# Side-chain swaps in an antibody Fv against a mobile element protein

The starting design is an antibody Fv with no reliably predicted position on its target, a mobile element protein, so at the outset we cannot say which residues touch which.

Starting Fv: VH: QVQLVQSGAEVKKPGASVKVSCKGSGYRFTFYNIHWVRQAPGQRLEWIGEIDPLYGIAKYNQKFKGRVTLTVDISASTAYMELSSLRSEDTAVYYCARLAFLLGVFSLAIWGQGTLVTVSS VL: DVVMTQSPLSLPVTPGEPASISCRSSQSLVDSDGNNSLNWYLQKPGQSPQLLIYGASNRASGVPDRFSGSGSGTDFTLKISRVEAEDVGVYYCMQSLQLPFTFGQGTKVEIK

Target, possibly one domain of the full protein: MRARRNKTVAQQCRYYGIENIYDYMVSVYINGNITPFREMYKELCTDAQRLFIDYIFDEVPRVYHQEIIRATI

Structure prediction before any mutation:
Amino acid sequence: MRARRNKTVAQQCRYYGIENIYDYMVSVYINGNITPFREMYKELCTDAQRLFIDYIFDEVPRVYHQEIIRATI
Amino acid sequence: QVQLVQSGAEVKKPGASVKVSCKGSGYRFTFYNIHWVRQAPGQRLEWIGEIDPLYGIAKYNQKFKGRVTLTVDISASTAYMELSSLRSEDTAVYYCARLAFLLGVFSLAIWGQGTLVTVSS
Amino acid sequence: DVVMTQSPLSLPVTPGEPASISCRSSQSLVDSDGNNSLNWYLQKPGQSPQLLIYGASNRASGVPDRFSGSGSGTDFTLKISRVEAEDVGVYYCMQSLQLPFTFGQGTKVEIK
Repeated sequence: MRARRNKTVAQQCRYYGIENIYDYMVSVYINGNITPFREMYKELCTDAQRLFIDYIFDEVPRVYHQEIIRATI
Repeated sequence: QVQLVQSGAEVKKPGASVKVSCKGSGYRFTFYNIHWVRQAPGQRLEWIGEIDPLYGIAKYNQKFKGRVTLTVDISASTAYMELSSLRSEDTAVYYCARLAFLLGVFSLAIWGQGTLVTVSS
Repeated sequence: DVVMTQSPLSLPVTPGEPASISCRSSQSLVDSDGNNSLNWYLQKPGQSPQLLIYGASNRASGVPDRFSGSGSGTDFTLKISRVEAEDVGVYYCMQSLQLPFTFGQGTKVEIK
């Protein structure tokens, strides 16, 4: 049941049944689900991962920037 | 400014239901779970449940199972708690609170002002 | 459910004097990463609870440095180095390791 690797944003939205995967990933992290967060990040293709980092800086409160980025390494 | 603003006080008869609203402002409503906690007069705080505002998925304290329903309206940035089959011991101040997860620890950092629900004959 | 026990339940203090509140949990609050999932709240008269300390020892934003928390595992302490008149109210510890979140009985701090 392993999710497909190298997913685009659209593929990840379809896999999890959600409209906004980046909002979901941030919500998952902020609500303490670090392991599922890391898995969802690793499932994304490189381009989607880079866009997620941009999304963090644009949409997420600054108090979380360093720790979320650290969770992606 | 981050705020949670709750609906006004309610007086109910036993057996009725009450629905309390909690409007979030000043932040991305879908990022944070909303928790509900109550405090009966002279008693400790008691956790009722939580809701994920993005998908409407709720978890409940077993003590309230079957009587409490948590919902959200994303477009209104508002969470709701409905408690049915009210009893006199349900008389309490009901709070909503926003979950925070900082340095690996969950906390309830932002609280609404509270809603007094009085259940009396 | 994790049971939280506070002592004392009533704490009359003279302004300018220190105060100390104890909280004990029925099981360890240390998570798999070594964090203590213990929080302290103050509920001032007529107000909602406000977060003072999270993770046993971290002050929340805007909380004066006269408040400090310590402890690990099952035994935790909140200290107020010099009590001020605005510090009156009921102090609660809360565990957030597992659901349901559970609170202590509260410690009523009042000026004598």

Every structure and outcome here comes from computation, and none is measured in an experiment. HC and LC mean the binder's heavy and light chains, and numbering runs sequentially along each chain instead of following an antibody scheme. Each mutant is built on and compared with the current lead, the best design so far.

## HC p.Arg28Tyr and p.Leu99His

This mutant replaces a positive charge in CDR-H1 with an aromatic ring, and a CDR-H3 leucine with a more polar histidine. Neither original residue has known partners. The pair comes out behind in the prediction and is dropped. Its placement is uncertain too, and either swap could be responsible.

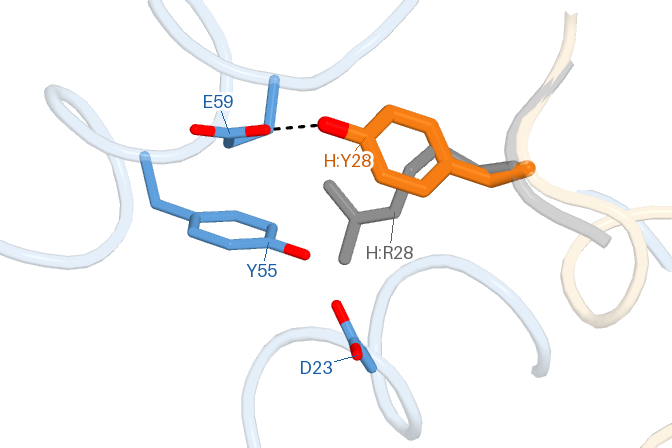
HC p.Arg28Tyr, with the old side chain in gray, the new one in orange, and target Asp23, Tyr55 and Glu59 in blue. These views use one predicted model apiece and draw its polar contacts as dashes; the discussion ignores those that don't recur across predictions.

## HC p.Arg28Asn and p.Leu103Asn

Small, neutral asparagine replaces both HC Arg28 and HC Leu103 in CDR-H3, whose contacts are undefined. Computed binding goes down, so the start remains the current lead. No clear binding mode emerges, and the lost charge cannot be separated from the lost hydrophobic surface.

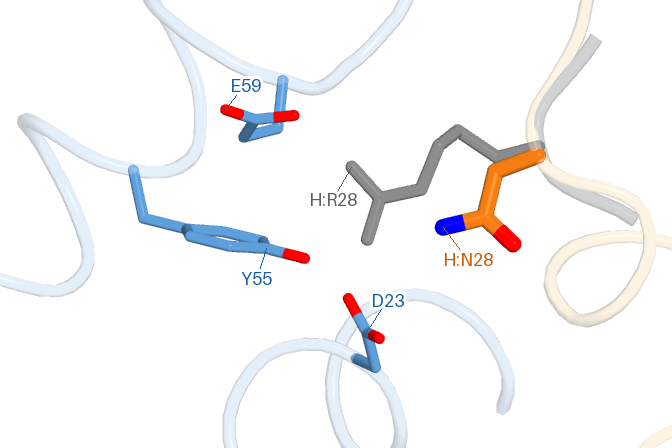
HC p.Arg28Asn with target Asp23, Tyr55 and Glu59.

## HC p.Phe31Tyr

Here a hydroxyl is added to a CDR-H1 ring that has no assigned partners. The predicted effect is negative. The complex stays unresolved, though one possible reading is that this position prefers a wholly nonpolar side chain.

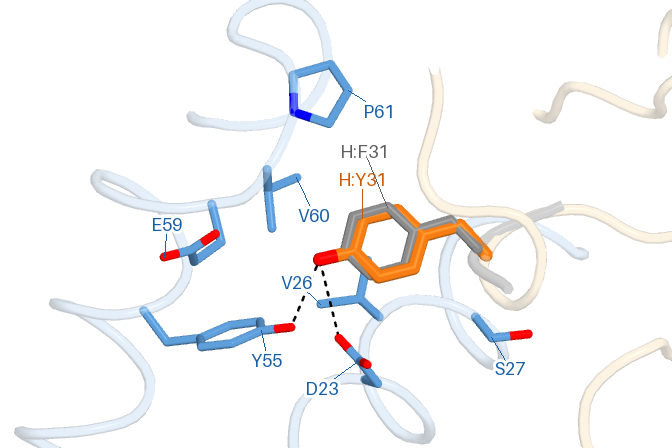
HC p.Phe31Tyr among target residues including Asp23, Val26, Tyr55, Val60 and Pro61.

## HC p.Tyr55Asp

In CDR-H2, a large aromatic residue with unknown contacts gives way to a short acid. The prediction is about level, and the swap is not kept. HC Asp55 makes no consistent contact with the target, and the tie suggests the tyrosine ring offers little net benefit here.

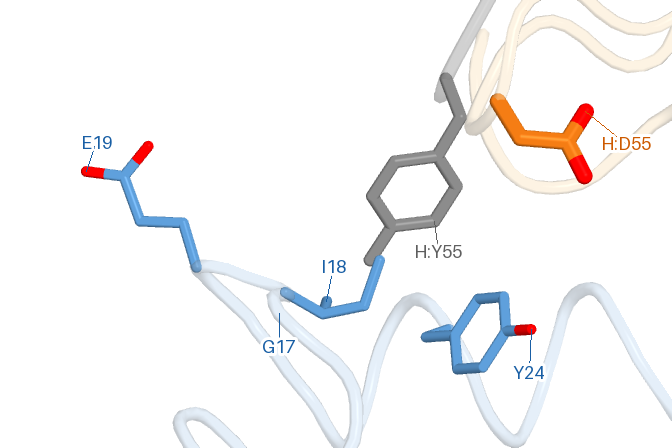
HC p.Tyr55Asp with target Gly17, Ile18, Glu19 and Tyr24.

## HC p.Leu103Tyr

HC Leu103, still without a defined place on the target, becomes a bulkier aromatic residue. Computed binding is essentially unchanged, and leucine stays. The model again cannot place the Fv, but the position seems to tolerate a different large side chain.

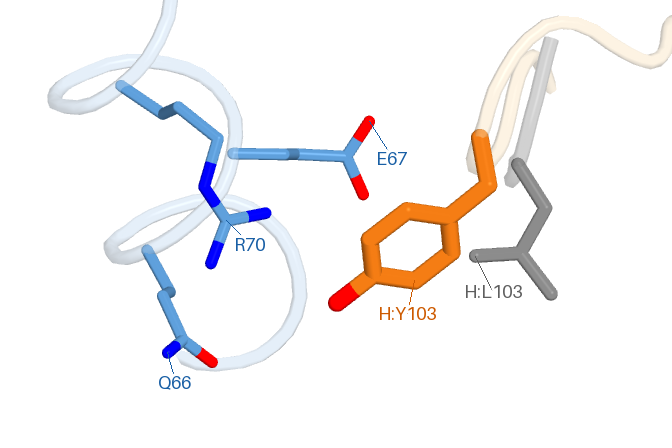
HC p.Leu103Tyr with target Gln66, Glu67 and Arg70.

## HC p.Phe101Val

This swap trades a CDR-H3 ring, partners unknown, for a small branched side chain. The mutant falls behind the current lead in the prediction. There are no trustworthy contacts to inspect, but since both residues are hydrophobic, size or shape probably matters.

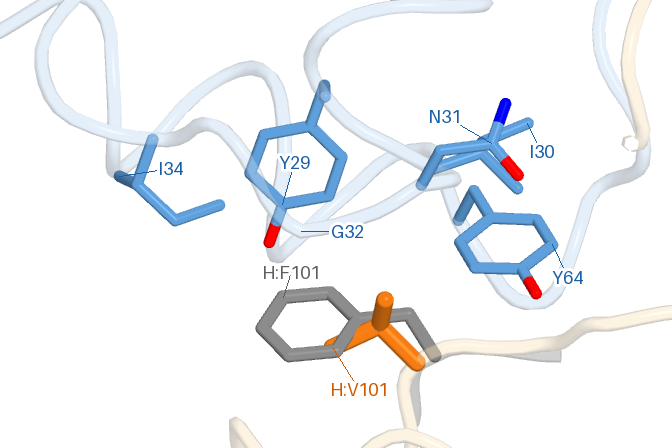
HC p.Phe101Val among target residues including Tyr29, Ile30, Ile34 and Tyr64.

## HC p.Phe31Lys

A flexible, positively charged lysine takes the place of HC Phe31, whose surroundings are undetermined. Predicted binding drops, and the docking remains uncertain. Like the tyrosine result, this hints that polar groups are unwelcome here.

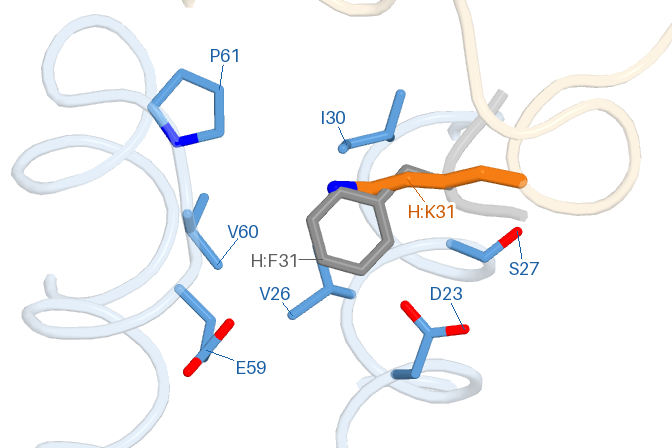
HC p.Phe31Lys among target residues including Asp23, Val26, Ile30, Glu59 and Val60.

## HC p.Leu102Gly

Glycine removes the side chain of HC Leu102, a CDR-H3 residue with no established contacts. The effect on computed binding is negative. Lost hydrophobic surface and a floppier loop are both plausible causes, and there is no dependable structure to decide between them.

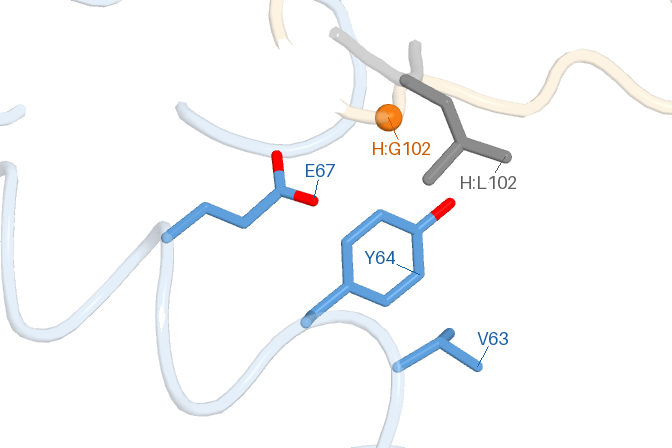
HC p.Leu102Gly with target Val63, Tyr64 and Glu67.

## HC p.Arg28Asn and p.Phe101Val

Two swaps seen earlier are combined, shrinking residues in CDR-H1 and CDR-H3 whose partners remain unassigned. The combination comes out behind in the prediction, again without a settled orientation. That agrees with the valine swap alone and says little about the asparagine.

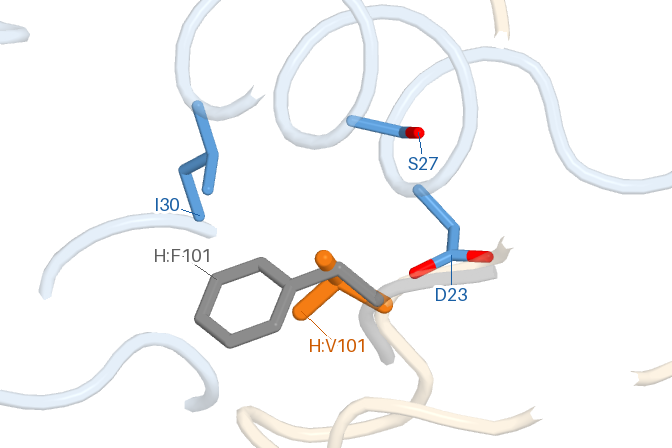
HC p.Phe101Val, with the old binder laid onto the new pose, beside target Asp23, Ser27 and Ile30.

## HC p.Phe106Pro

Proline replaces an aromatic residue late in CDR-H3 whose contacts cannot yet be read. Computed binding goes down. The model offers no firm structural explanation, but proline restricts the backbone and removes its amide hydrogen, which may distort the loop.

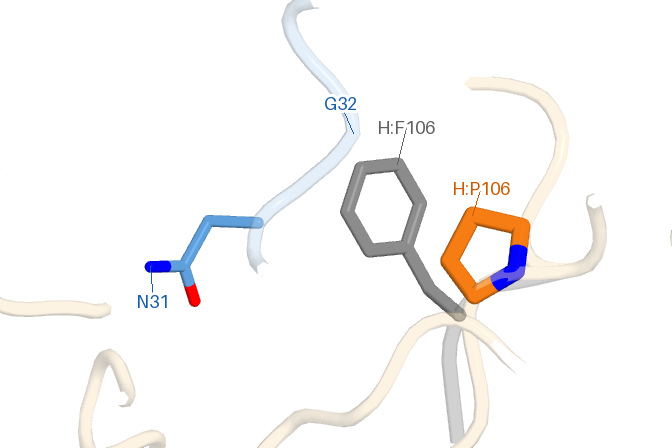
HC p.Phe106Pro with target Asn31 and Gly32.

## HC p.Arg28His

HC Arg28, its partners still unknown, now changes alone to a shorter, mostly neutral histidine. The predicted effect is negative, leaving the start as the current lead. Placement is still doubtful, but every mutant lacking this arginine has lost ground, which suggests its charge or reach is useful.

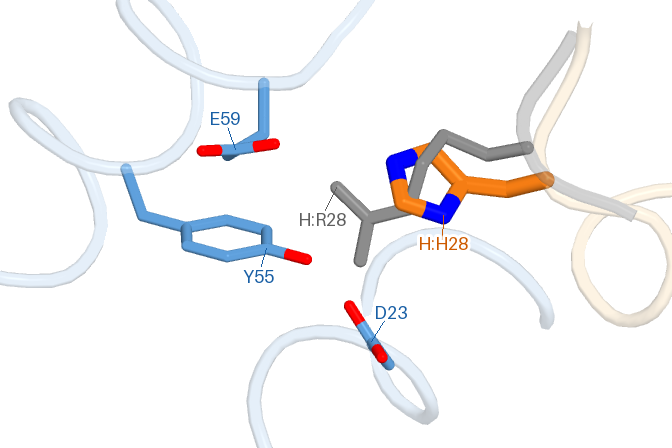
HC p.Arg28His with target Asp23, Tyr55 and Glu59.

## HC p.Leu54Ile

A CDR-H2 leucine with no assigned contacts becomes its isomer, moving the branch point next to the backbone. This mutant comes out ahead in the prediction and becomes the current lead.

The Fv now has a defined position, with HC Ile54 resting against target Ile18 and Tyr24. Isoleucine is more conformationally restricted than leucine and may fit this hydrophobic patch better. Without a reliable earlier pose for comparison, that remains an inference.

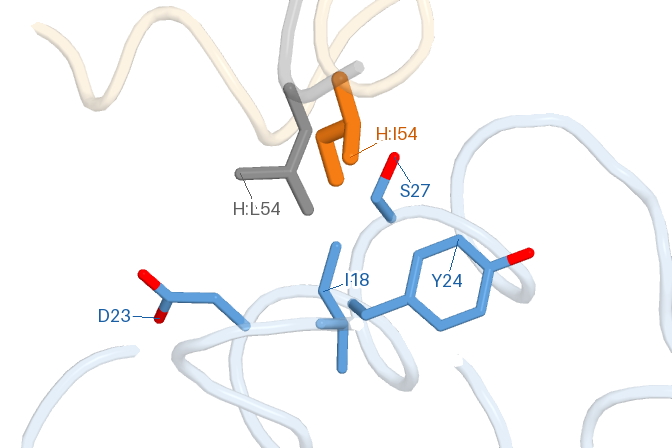
HC p.Leu54Ile with target Ile18, Asp23, Tyr24 and Ser27.

## HC p.Ala100Asp

HC Ala100 in CDR-H3 only grazes target Ile30 and Tyr64, and the swap gives it a carboxylate. Computed binding goes up, so the aspartate is carried forward alongside HC Ile54.

HC Asp100 brushes the same residues just as lightly. Elsewhere, the backbone hydrogen bonds from HC Phe31 to target Ser27 and Asn31 disappear, as does the packing of HC Leu99 against target Asn31. These contact changes do not explain the gain.

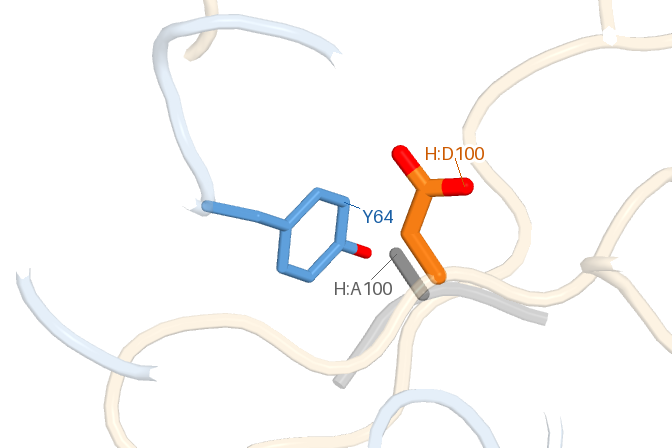
HC p.Ala100Asp with target Tyr64.

## HC p.Phe31Tyr on the updated lead

In the current lead, HC Phe31 nestles against target Asp23, Val26, Ile30, Val60 and Pro61, and the swap again adds a hydroxyl to it. The mutant comes out behind in the prediction, so phenylalanine stays.

HC Tyr31 keeps that packing and gains a hydrogen bond to target Tyr55. However, HC Asn33 stops packing against target Asn31, and HC Tyr55 loses its hydrogen bond to the backbone of target Tyr16. Fitting a hydroxyl into this largely nonpolar site may shift the neighboring loops, or cost more in shed water than the new bond repays. A nonpolar preference would also fit the lysine result.

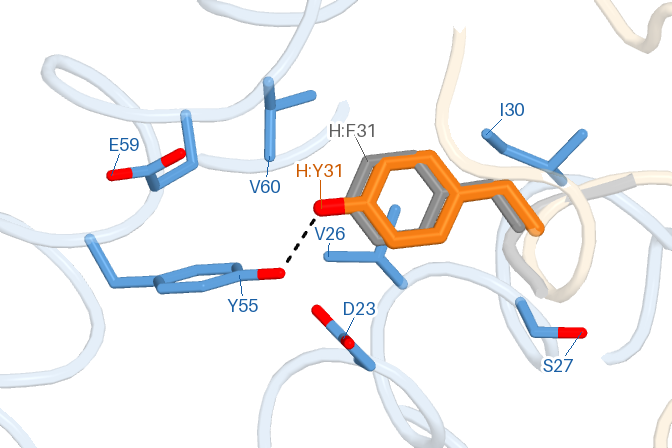
HC p.Phe31Tyr among target residues including Asp23, Val26, Ile30, Tyr55 and Val60.

## HC p.Leu102Gly on the updated lead

HC Leu102 now lies against target Val63 and Tyr64, and it is once more cut back to glycine. Computed binding goes down sharply, and the swap is discarded.

HC Gly102 has no lasting contact with the target. The leucine probably covers a hydrophobic stretch of helix that glycine leaves bare, and extra loop flexibility may add to the cost. The direction matches the same swap in the starting design.

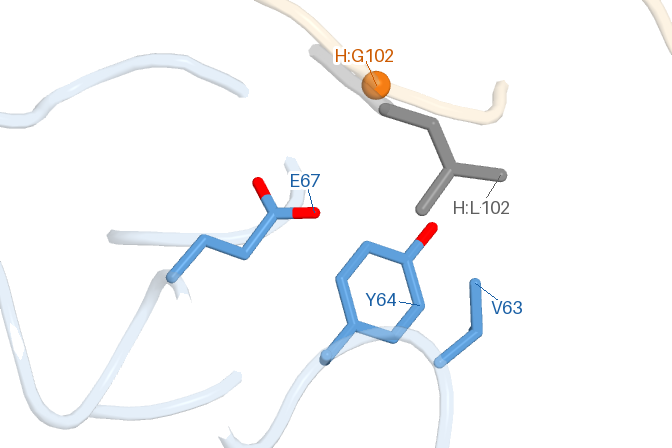
HC p.Leu102Gly beside target Val63, Tyr64 and Glu67.

## HC p.Tyr55Leu

HC Tyr55 touches target Ile18 and Tyr24 and hydrogen bonds to the backbone of target Tyr16. Its replacement, leucine, is smaller and purely hydrophobic. The predicted effect is positive, and this mutant takes over as the current lead.

HC Leu55 retains only the contact with target Tyr24, while HC Phe31 loses touch with target Ile30, so the contacts alone do not account for the improvement. Leucine may simply sit more comfortably beside HC Ile54. Together with the neutral aspartate result, this suggests that tyrosine's ring and hydroxyl are dispensable here.

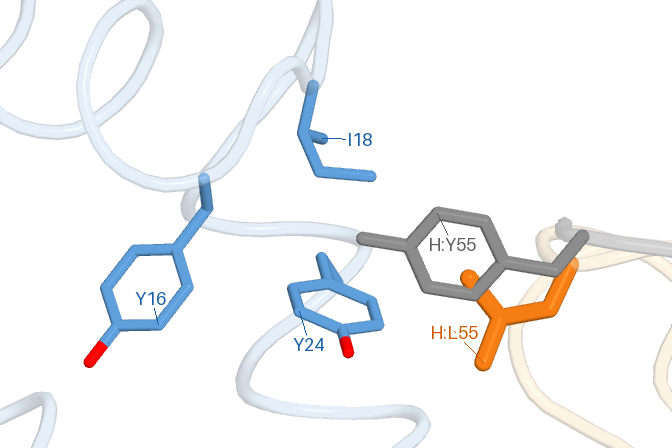
HC p.Tyr55Leu with target Tyr16, Ile18 and Tyr24.

## HC p.Phe106Lys and p.Ala109Gly

In CDR-H3, lysine replaces HC Phe106, which leans on target Asn31 and Gly32, and glycine replaces HC Ala109, which has no stable target contact. The pair comes out ahead in the prediction, and both swaps are kept.

HC Lys106 only skims those same target residues, and HC Gly109 also lacks a steady partner. Other changes appear in CDR-H1. HC Phe31 regains its packing on target Ile30, and the backbones of HC Phe31 and HC Asn33 gain hydrogen bonds to target Asn31, while HC Tyr32 loses contact with target Tyr64.

The benefit may therefore be indirect, through how the loops settle. Neither swap can take the credit alone, but the earlier setback with proline at HC position 106 now looks more like a backbone problem than a need for the ring.

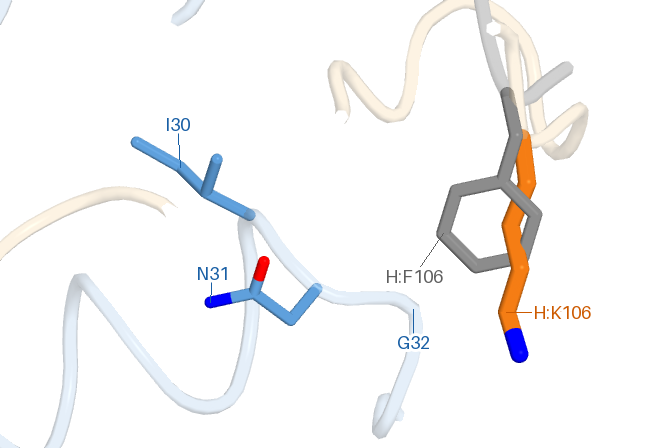
HC p.Phe106Lys with target Ile30, Asn31 and Gly32.

## The resulting design

The best design of the series carries HC p.Leu54Ile, p.Tyr55Leu, p.Ala100Asp, p.Phe106Lys and p.Ala109Gly, with the LC unchanged. It comes out far ahead of the start in the prediction, and its interface is modeled with confidence.

Final Fv: VH: QVQLVQSGAEVKKPGASVKVSCKGSGYRFTFYNIHWVRQAPGQRLEWIGEIDPILGIAKYNQKFKGRVTLTVDISASTAYMELSSLRSEDTAVYYCARLDFLLGVKSLGIWGQGTLVTVSS VL: DVVMTQSPLSLPVTPGEPASISCRSSQSLVDSDGNNSLNWYLQKPGQSPQLLIYGASNRASGVPDRFSGSGSGTDFTLKISRVEAEDVGVYYCMQSLQLPFTFGQGTKVEIK

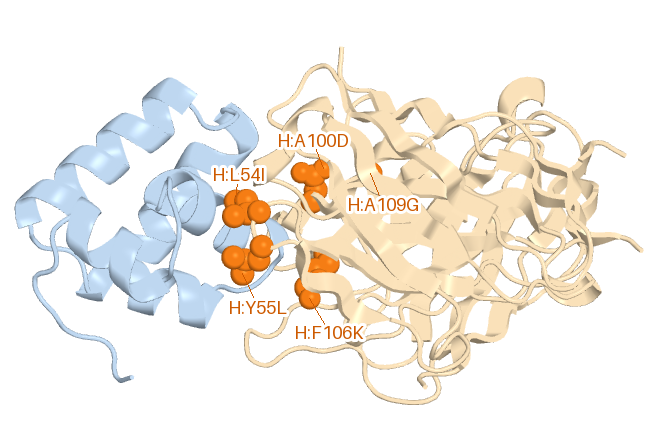
The whole final complex, with the target in pale blue, the binder in pale orange and the side chains that differ from the start as orange spheres.

## What this target wants from a binder

The predictions favor an interface carried by the HC loops and built around hydrophobic side chains. HC Phe31 fills the site formed by target Asp23, Val26, Ile30, Val60 and Pro61. HC Phe101 spreads over target Tyr29, Ile30, Gly32 and Ile34, with backbone hydrogen bonds to target Ile30 and Tyr64, and HC Leu102 covers target Val63 and Tyr64. Against target Tyr24, the preferred residues are the aliphatic HC Ile54 and Leu55.

Polar contacts complete the modeled site. HC Arg28 forms salt bridges with target Asp23 and Glu59 and hydrogen bonds to target Tyr55, which likely explains the preference for a long, positive side chain. Target Asn31 hydrogen bonds with HC Asn33 and the backbone of HC Phe31, and HC Asp100 ends up hydrogen bonded to target Tyr64. HC Leu103 reaches target Glu67 through its backbone, consistent with its tolerance of tyrosine.

The predictions argue against polar groups at HC position 31, smaller side chains at HC positions 101 and 102, proline at HC position 106 and giving up HC Arg28. They favor keeping the hydrophobic fit intact, even where a swap offers an extra hydrogen bond.